Target, a GNAT-family acetyltransferase from Saliniramus (possibly one domain of it): MSVIRPVRDGDAQDLFGLLTLCFAEYPGCFTDPHDDLPDLLRPASHAAENGIDFFVIEDDGGRVCASIAMDNPAPQTIEIHRLYVRPDCRGRGLARMLVDHVETRARAAGATRIILWSDTRFENAHALYEKRGYVRAPQARELGDVSGSVEWFFDKKL

Starting design, an 81-residue minibinder: MTEFEAFERLADSAIRALEDKLADLRRARDPDEAKIAQLEEALARLKAILAERRREYERLGPEEYEEAMRERFERHGGRRR

Predicted complex (target, then binder):
């Protein structure tokens, strides 16, 4: 039975593992903990200091197996970050639950729009967002990271 | 503890996650050879990245390394993948 909870600073190790396993599914996609993930060193503290709501789901062993974060980069606009599900925990609707959680919170906060950037390689995430009414815009951005990542912009009107 | 040391400990956790996954895949009754090879490459690449960061840290020292790390993160616009 899956329960969404706020992140804790003690989740840092599980989150590094989660992101690393997710990136490893895609050829050429790597994590660089020193450069790409400085915000995850103390994830709850960083989130509190920066106006981020960051949620996780634990597996039956008490280890973090899924995540989502959200912030408010512009008036009435929520942005999704860090949507990940550990590969061995897929097929249980966890990503859908986490996106639903964010959308409910966004509407309760009076947001009229949700946006996100997703790596062009993350096809399962794209399919999830599109089925939920997110529309890919023509914008792309290059991150200049170790993975040579390019991201597409998605948005949804609420 | 320095930020470099904190990241090294978390990176060790990431290495262990890949190693554990590899061990599981290798133990499977019908091992997926392509997925095993992909994760072996991911593990090798992560280790190479960490070795490069360690060499950079040794060259710069703690203060200069932290500034370089901040500059790289700011170059990405503080984006959270």
């Amino acid at each position: 039975m899956s329960v969404i909870r706020p992140v804790r600073d003690g989740d840092a190790q599980d989150l590094f593992g989660l992101l690393t396993l997710c990136f490893a599914e895609y050829p050429g996609c790597f994590t660089d903990p020193h450069d790409d993930l400085p915000d995850l060193l103390r994830p709850a503290s960083h989130a509190a200091e920066n106006g981020i709501d960051f949620f996780v789901i634990e597996d039956d062993g008490g280890r973090v197996c899924a995540s989502i974060a959200m912030d408010n980069p512009a008036p009435q606009t929520i942005e999704i970050h860090r949507l990940y599900v550990r590969p061995d925990c897929r097929g249980r609707g966890l990503a859908r639950m986490l996106v639903d959680h964010v959308e409910t919170r966004a509407r309760a906060a009076g947001a009229t729009r949700i946006i996100l950037w997703s790596d062009t390689r993350f096809e399962n995430a794209h399919a999830l967002y599109e089925k939920r009414g997110y529309v890919r815009a023509p914008q792309a951005r290059e991150l200049g990271d170790v993975s040579g990542s390019v991201e597409w912009f998605f948005d949804k009107k609420l | 503890m320095t930020e470099f040391e904190a990241f090294e400990r978390l990176a060790d956790s990431a290495i262990r996650a890949l190693e554990d996954k590899l061990a599981d895949l290798r133990r499977a009754r019908d091992p997926d050879e392509a997925k095993i090879a992909q994760l072996e490459e991911a593990l090798a690449r992560l280790k190479a990245i960490l070795a490069e960061r360690r060499r950079e840290y040794e060259r710069l020292g703690p203060e200069e390394y932290e500034e370089a790390m901040r500059e790289r993160f700011e170059r990405h616009g503080g984006r959270r993948r």

The site had a hydrophobic patch around target F16, T20, L21, P33 and L41, covered by the binder's first helix. The second helix ran past target A24, P27 and F30 toward an acidic stretch containing D32, D35 and D36, with H34 in its midst. The third helix and an arginine-rich tail continued toward target L143 and D145. Nothing here was measured experimentally: both the structures and the binding effects are computational predictions.

## Variant 1: R80K

The binding prediction for R80K was essentially no change. In the binder's tail, R80 had formed a salt bridge with target D71, hydrogen-bonded to H81 and rested against I52. The lysine lay against target D39 and R82 instead. Such an easy change of partners suggests that this position was loosely anchored. The starting design remained the current lead.

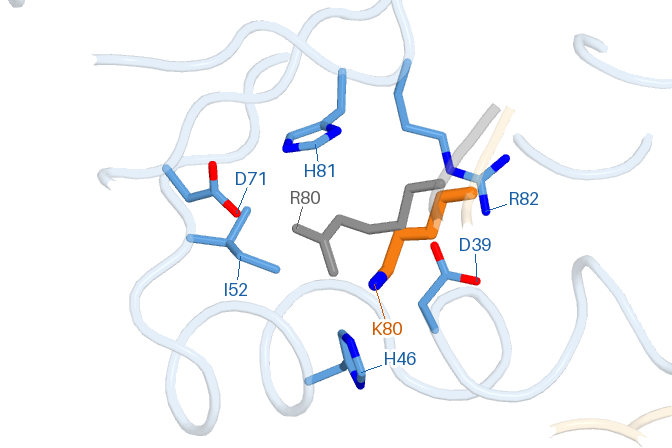
R80K, with the old side chain in gray, the new one in orange and target residues, including D39, D71, H81 and R82, in blue. Dashes in these pictures mark polar contacts in a single prediction; the text goes by what most predictions agree on, which may be fewer bonds.

## Variant 2: R45W

According to the prediction, the R45W variant bound worse than the current lead. R45, on the second helix, had lain against target F30. Tryptophan kept that contact and also reached V146, while binder E3 gained a salt bridge to target R42. These additions do not explain the loss, though a flexible cation may suit this acidic neighborhood better than a rigid ring. R45 stayed.

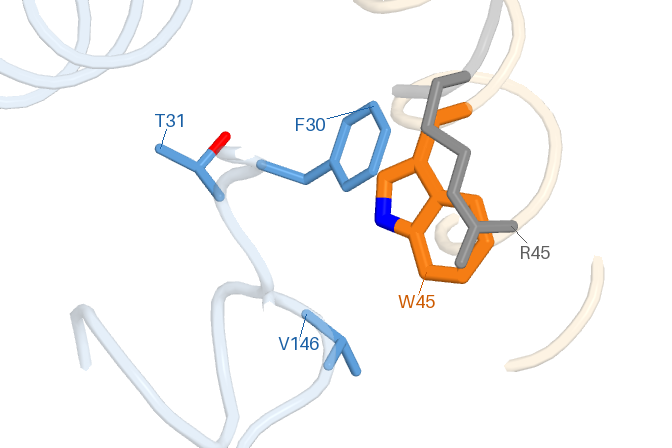
R45W with target F30, T31 and V146.

## Variant 3: F7L/I49G

With F7L/I49G, the binder was expected to bind about as well as before. On the first helix, leucine retained the phenylalanine's contacts with target P33 and L37 but lost L41. On the second, glycine gave up the isoleucine's contact with target D32 and only grazed H34, which binder M69 no longer touched. The individual effects could not be separated, and the pair was not carried forward.

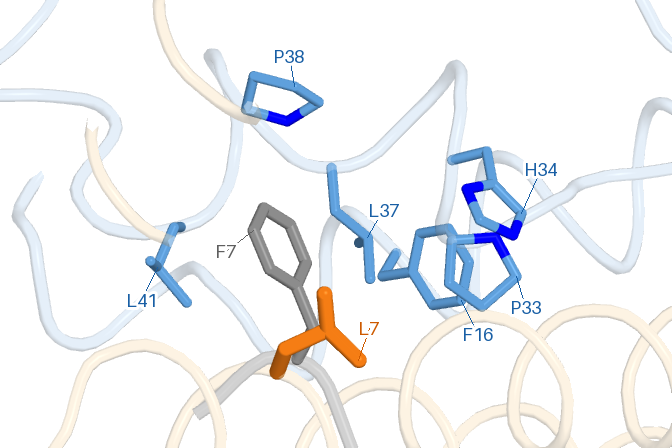
F7L with target F16, P33, H34, L37, P38 and L41.

## Variant 4: A17N

When A17N was introduced, predicted binding improved greatly. A17, on the first helix, had touched target L21, whereas the asparagine merely brushed G17. Nearby, binder S13 gained a hydrogen bond to target Q13 and binder L18 met L21; farther off, binder E41 reached target F30. The asparagine's own contacts cannot account for the gain, so it may have helped by changing how the helix sat. This variant became the current lead.

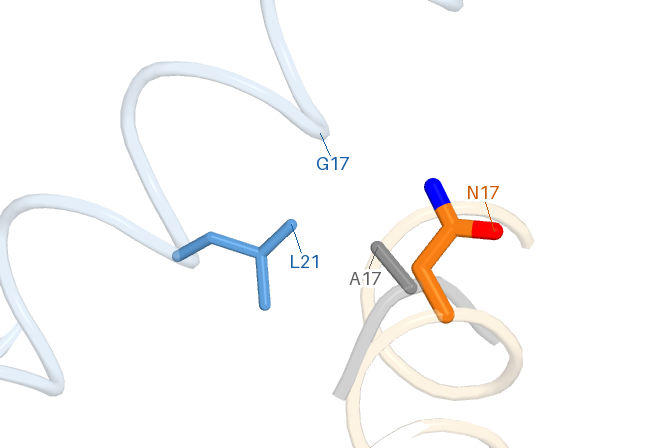
A17N with target G17 and L21.

## Variant 5: A14L

The computed result for A14L was a large loss of binding. A14, on the first helix, had rested on target T20, and leucine extended this to F16 and G17. However, binder F4 and F7 both lost target H34, and F7 also lost P38. A plausible reading is that the larger side chain displaced the helix. Alanine was retained.

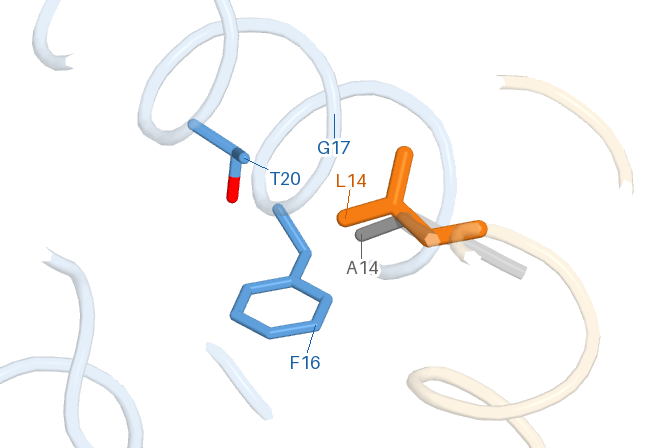
A14L with target F16, G17 and T20.

## Variant 6: Q38Y

The Q38Y variant was predicted to bind far worse than the current lead. Q38, on the second helix, had hydrogen-bonded to the backbone of target A24 and E25 while lying against P27. Tyrosine preserved only the P27 contact, and binder A11 lost target P33. The ring probably could not substitute for an amide positioned to meet the backbone, and Q38 stayed.

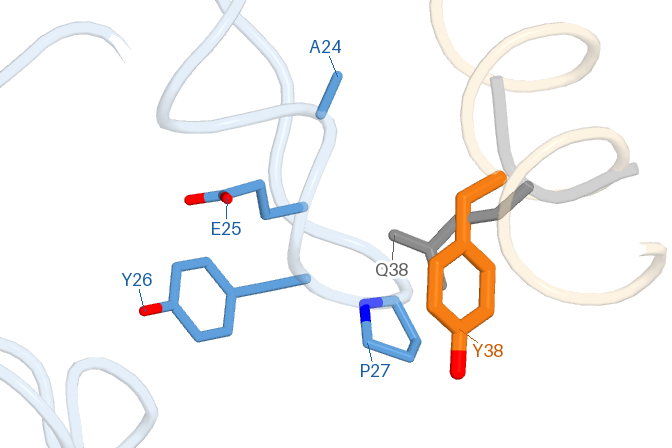
Q38Y with target A24, E25, Y26 and P27.

## Variant 7: F7L

With F7L alone, the model suggested tighter binding. In the current lead, F7 had touched target F16, P33, H34, L37, P38 and L41. Leucine let go of L37 and L41, while binder A14 gained target F16 and binder R80 shifted toward target D35 and D36. The smaller side chain may have let the helix settle more comfortably.

The neutral result for F7L/I49G could mean that glycine canceled a benefit, but that variant also lacked N17. The current lead now carried F7L/A17N.

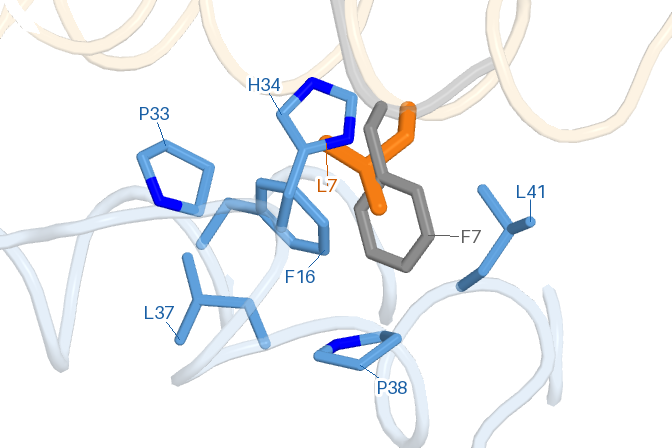
F7L with target F16, P33, H34, L37, P38 and L41.

## Variant 8: Q38E/R72L

Introducing Q38E/R72L sharply weakened predicted binding. Glutamate lost the glutamine's backbone hydrogen bonds and hardly reached target A24 and E25, consistent with a carboxylate being unable to donate to backbone carbonyls. On the third helix, R72 had formed salt bridges with target D32 and D35, whereas leucine only leaned on D35. Either replacement could have been costly, and neither was kept.

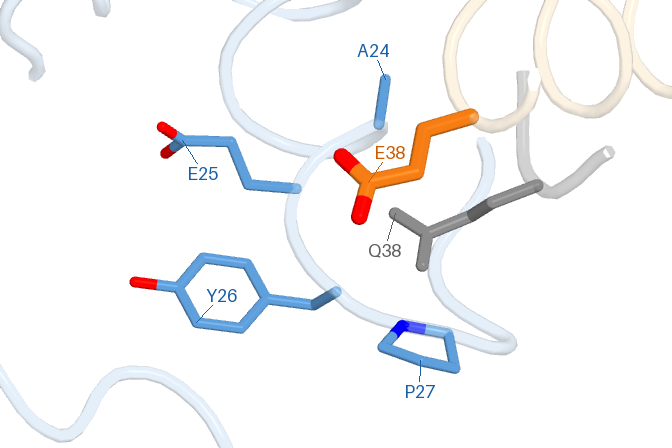
Q38E with target A24, E25, Y26 and P27.

## Variant 9: R53Q

For R53Q, the prediction was a steep drop in binding. R53, on the second helix, had paired with target D32 and lain against H34. Glutamine stayed beside H34 and hydrogen-bonded to it, but the salt bridge was gone, and binder F4 and L7 lost their H34 contacts. A neutral hydrogen bond was apparently a poor exchange for charge pairing, so R53 remained.

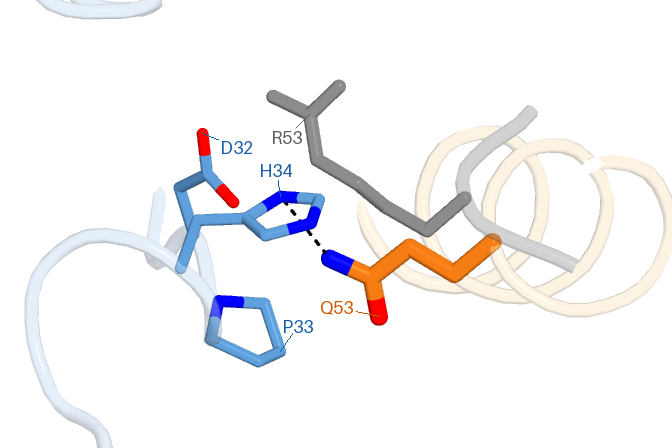
R53Q with target D32, P33 and H34.

## Variant 10: R72D

In the model, the R72D variant bound much more weakly than the current lead. Aspartate traded the salt bridges to target D32 and D35 for a hydrogen bond to H34, and binder F4 and L7 again lost H34. Both this replacement and the earlier leucine removed a positive charge beside target aspartates, a likely shared cost, and aspartate may have added repulsion. R72 was retained.

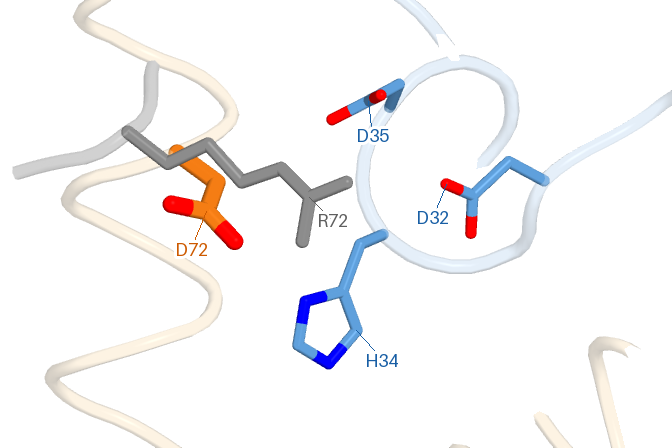
R72D with target D32, H34 and D35.

## Variant 11: K21R

With K21R, the binder was expected to hold the target much as before. K21, on the first helix, had only skimmed target L21. Arginine made fuller contact, and binder K35 gained a salt bridge to target E25. These peripheral additions seemingly mattered little, and the current lead was unchanged.

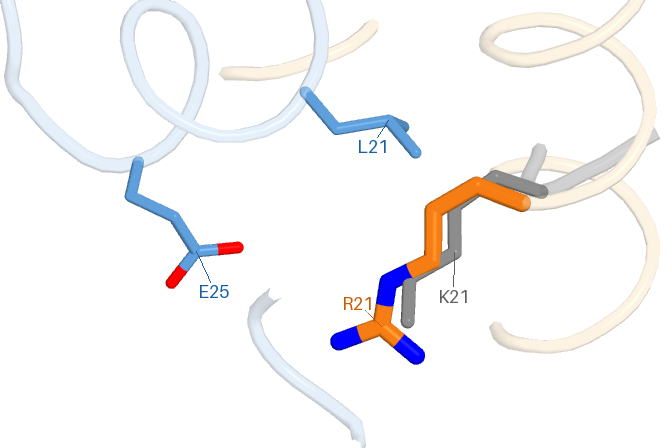
K21R with target L21 and E25.

## Variant 12: L39M

Introducing L39M left predicted binding essentially unchanged. L39, on the second helix, had been just within reach of target A24, and the more flexible methionine settled against it. Covering so small a side chain probably offered little, and leucine stayed.

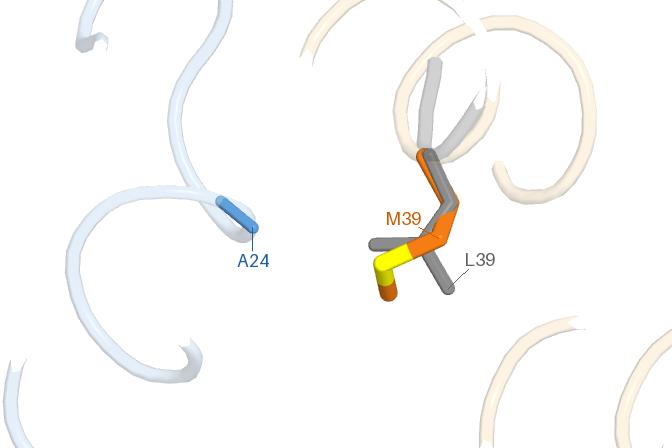
L39M with target A24.

## Variant 13: I49M

The computed effect of I49M was a loss of binding. Both side chains touched target D32 and V146, while in the tail, binder R80 lost target P38 and its hydrogen bond to the D35 backbone. The unchanged local partners leave the cause unclear. I49 was kept.

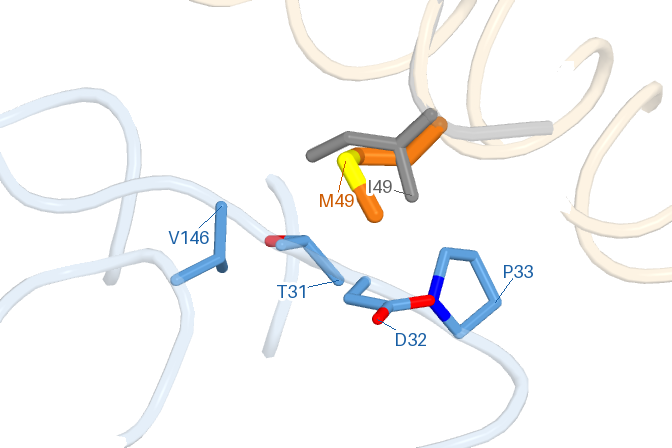
I49M with target T31, D32, P33 and V146.

## Variant 14: L18A/H76R

According to the prediction, L18A/H76R bound better than the current lead. On the first helix, alanine gave up the leucine's contact with target T20 and only grazed L21. On the third, H76 had hydrogen-bonded to the backbone of target L143; arginine lay against L143 and formed a salt bridge with D35. That pairing fit the site's acidic character, but neither replacement was tested alone, so the credit cannot be assigned. Both joined the current lead.

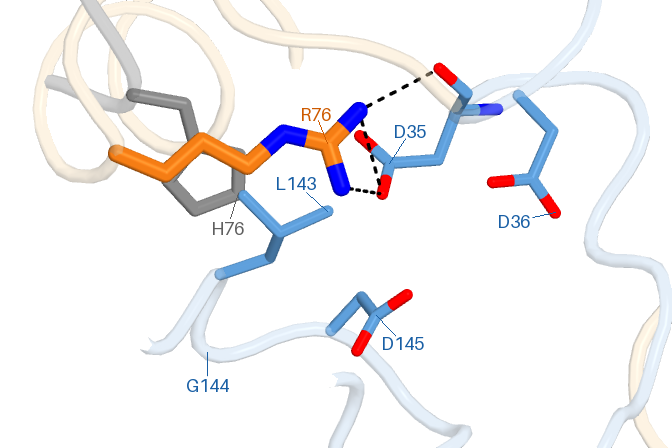
H76R with target D35, D36, L143, G144 and D145.

## Variant 15: A14L

With A14L on this updated background, the binder was expected to bind far less tightly. Alanine had touched target F16 and T20, while leucine reached only T20. Binder S13, Q38 and L46 also lost packing against target Q13, P27 and T31, respectively. Leucine had thus fared badly whether it gained or lost contacts of its own, suggesting a space too tight for it. A14 stayed.

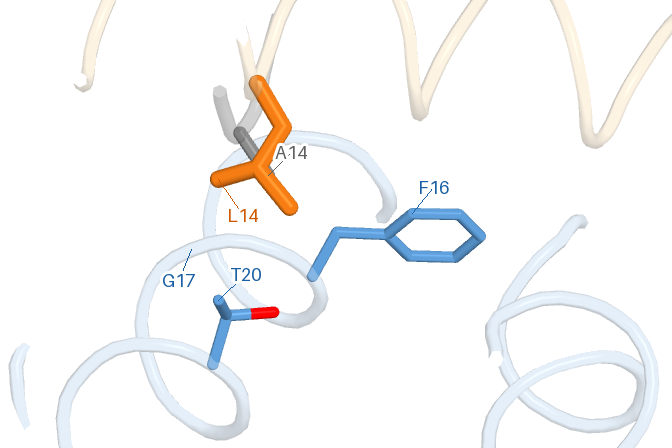
A14L with target F16, G17 and T20.

## Variant 16: L39S

When L39S was introduced, predicted binding hardly moved. Serine made no lasting target contact in place of the leucine's marginal one with A24, and binder K21 gained a salt bridge to target D88. Together with L39M, this suggested that position 39 contributed little. The replacement was not adopted.

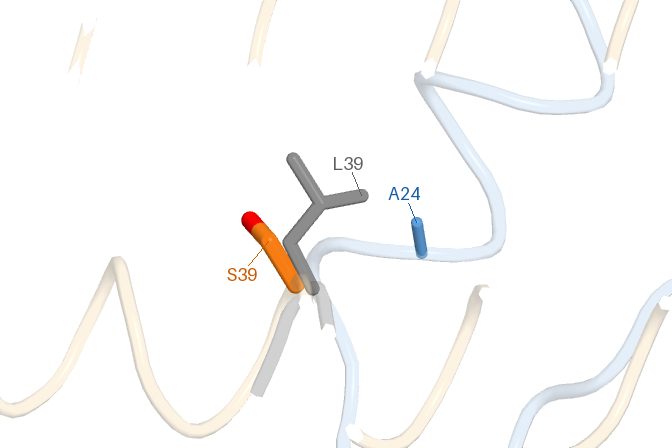
L39S with target A24.

## The overall best design

The best design carried F7L/A17N/L18A/H76R. It was predicted to bind far better than the start, with a confidently modelled interface.

Final sequence: MTEFEALERLADSAIRNAEDKLADLRRARDPDEAKIAQLEEALARLKAILAERRREYERLGPEEYEEAMRERFERRGGRRR

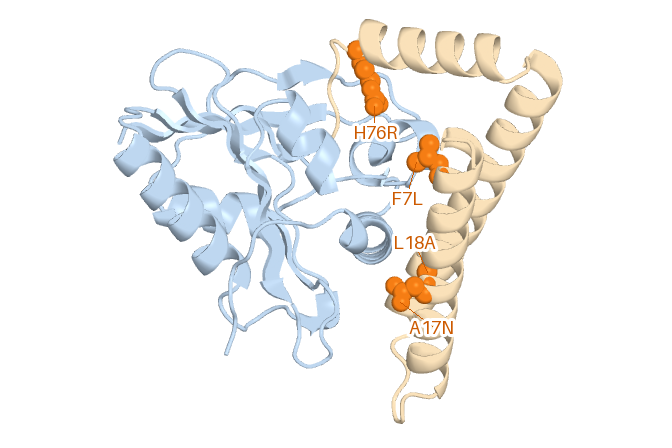
The whole final complex, with the target in pale blue, the binder in pale orange and side chains that differ from the start as orange spheres.

## What this target wants

The predictions favor a close-fitting first helix over target F16, T20 and L41, with leucine at binder position 7, alanine at 14 and asparagine at 17. On the second helix, they favor glutamine at 38 for the target backbone around A24, arginine at 45 against F30, and isoleucine over methionine at 49. Binder L10 and R81 also sat at the interface throughout the start and final models, but were never varied.

Facing target D32 and D35, the predictions favor positive charge: R53, R72 (although it showed no steady contact in the final model) and probably R76, which was tested only alongside A18. Binder positions 21, 39 and 80 tolerated the replacements tried. The changes to avoid are extra bulk at 14, aromatic rings at 38 or 45, and removing or reversing the charge at 53 or 72.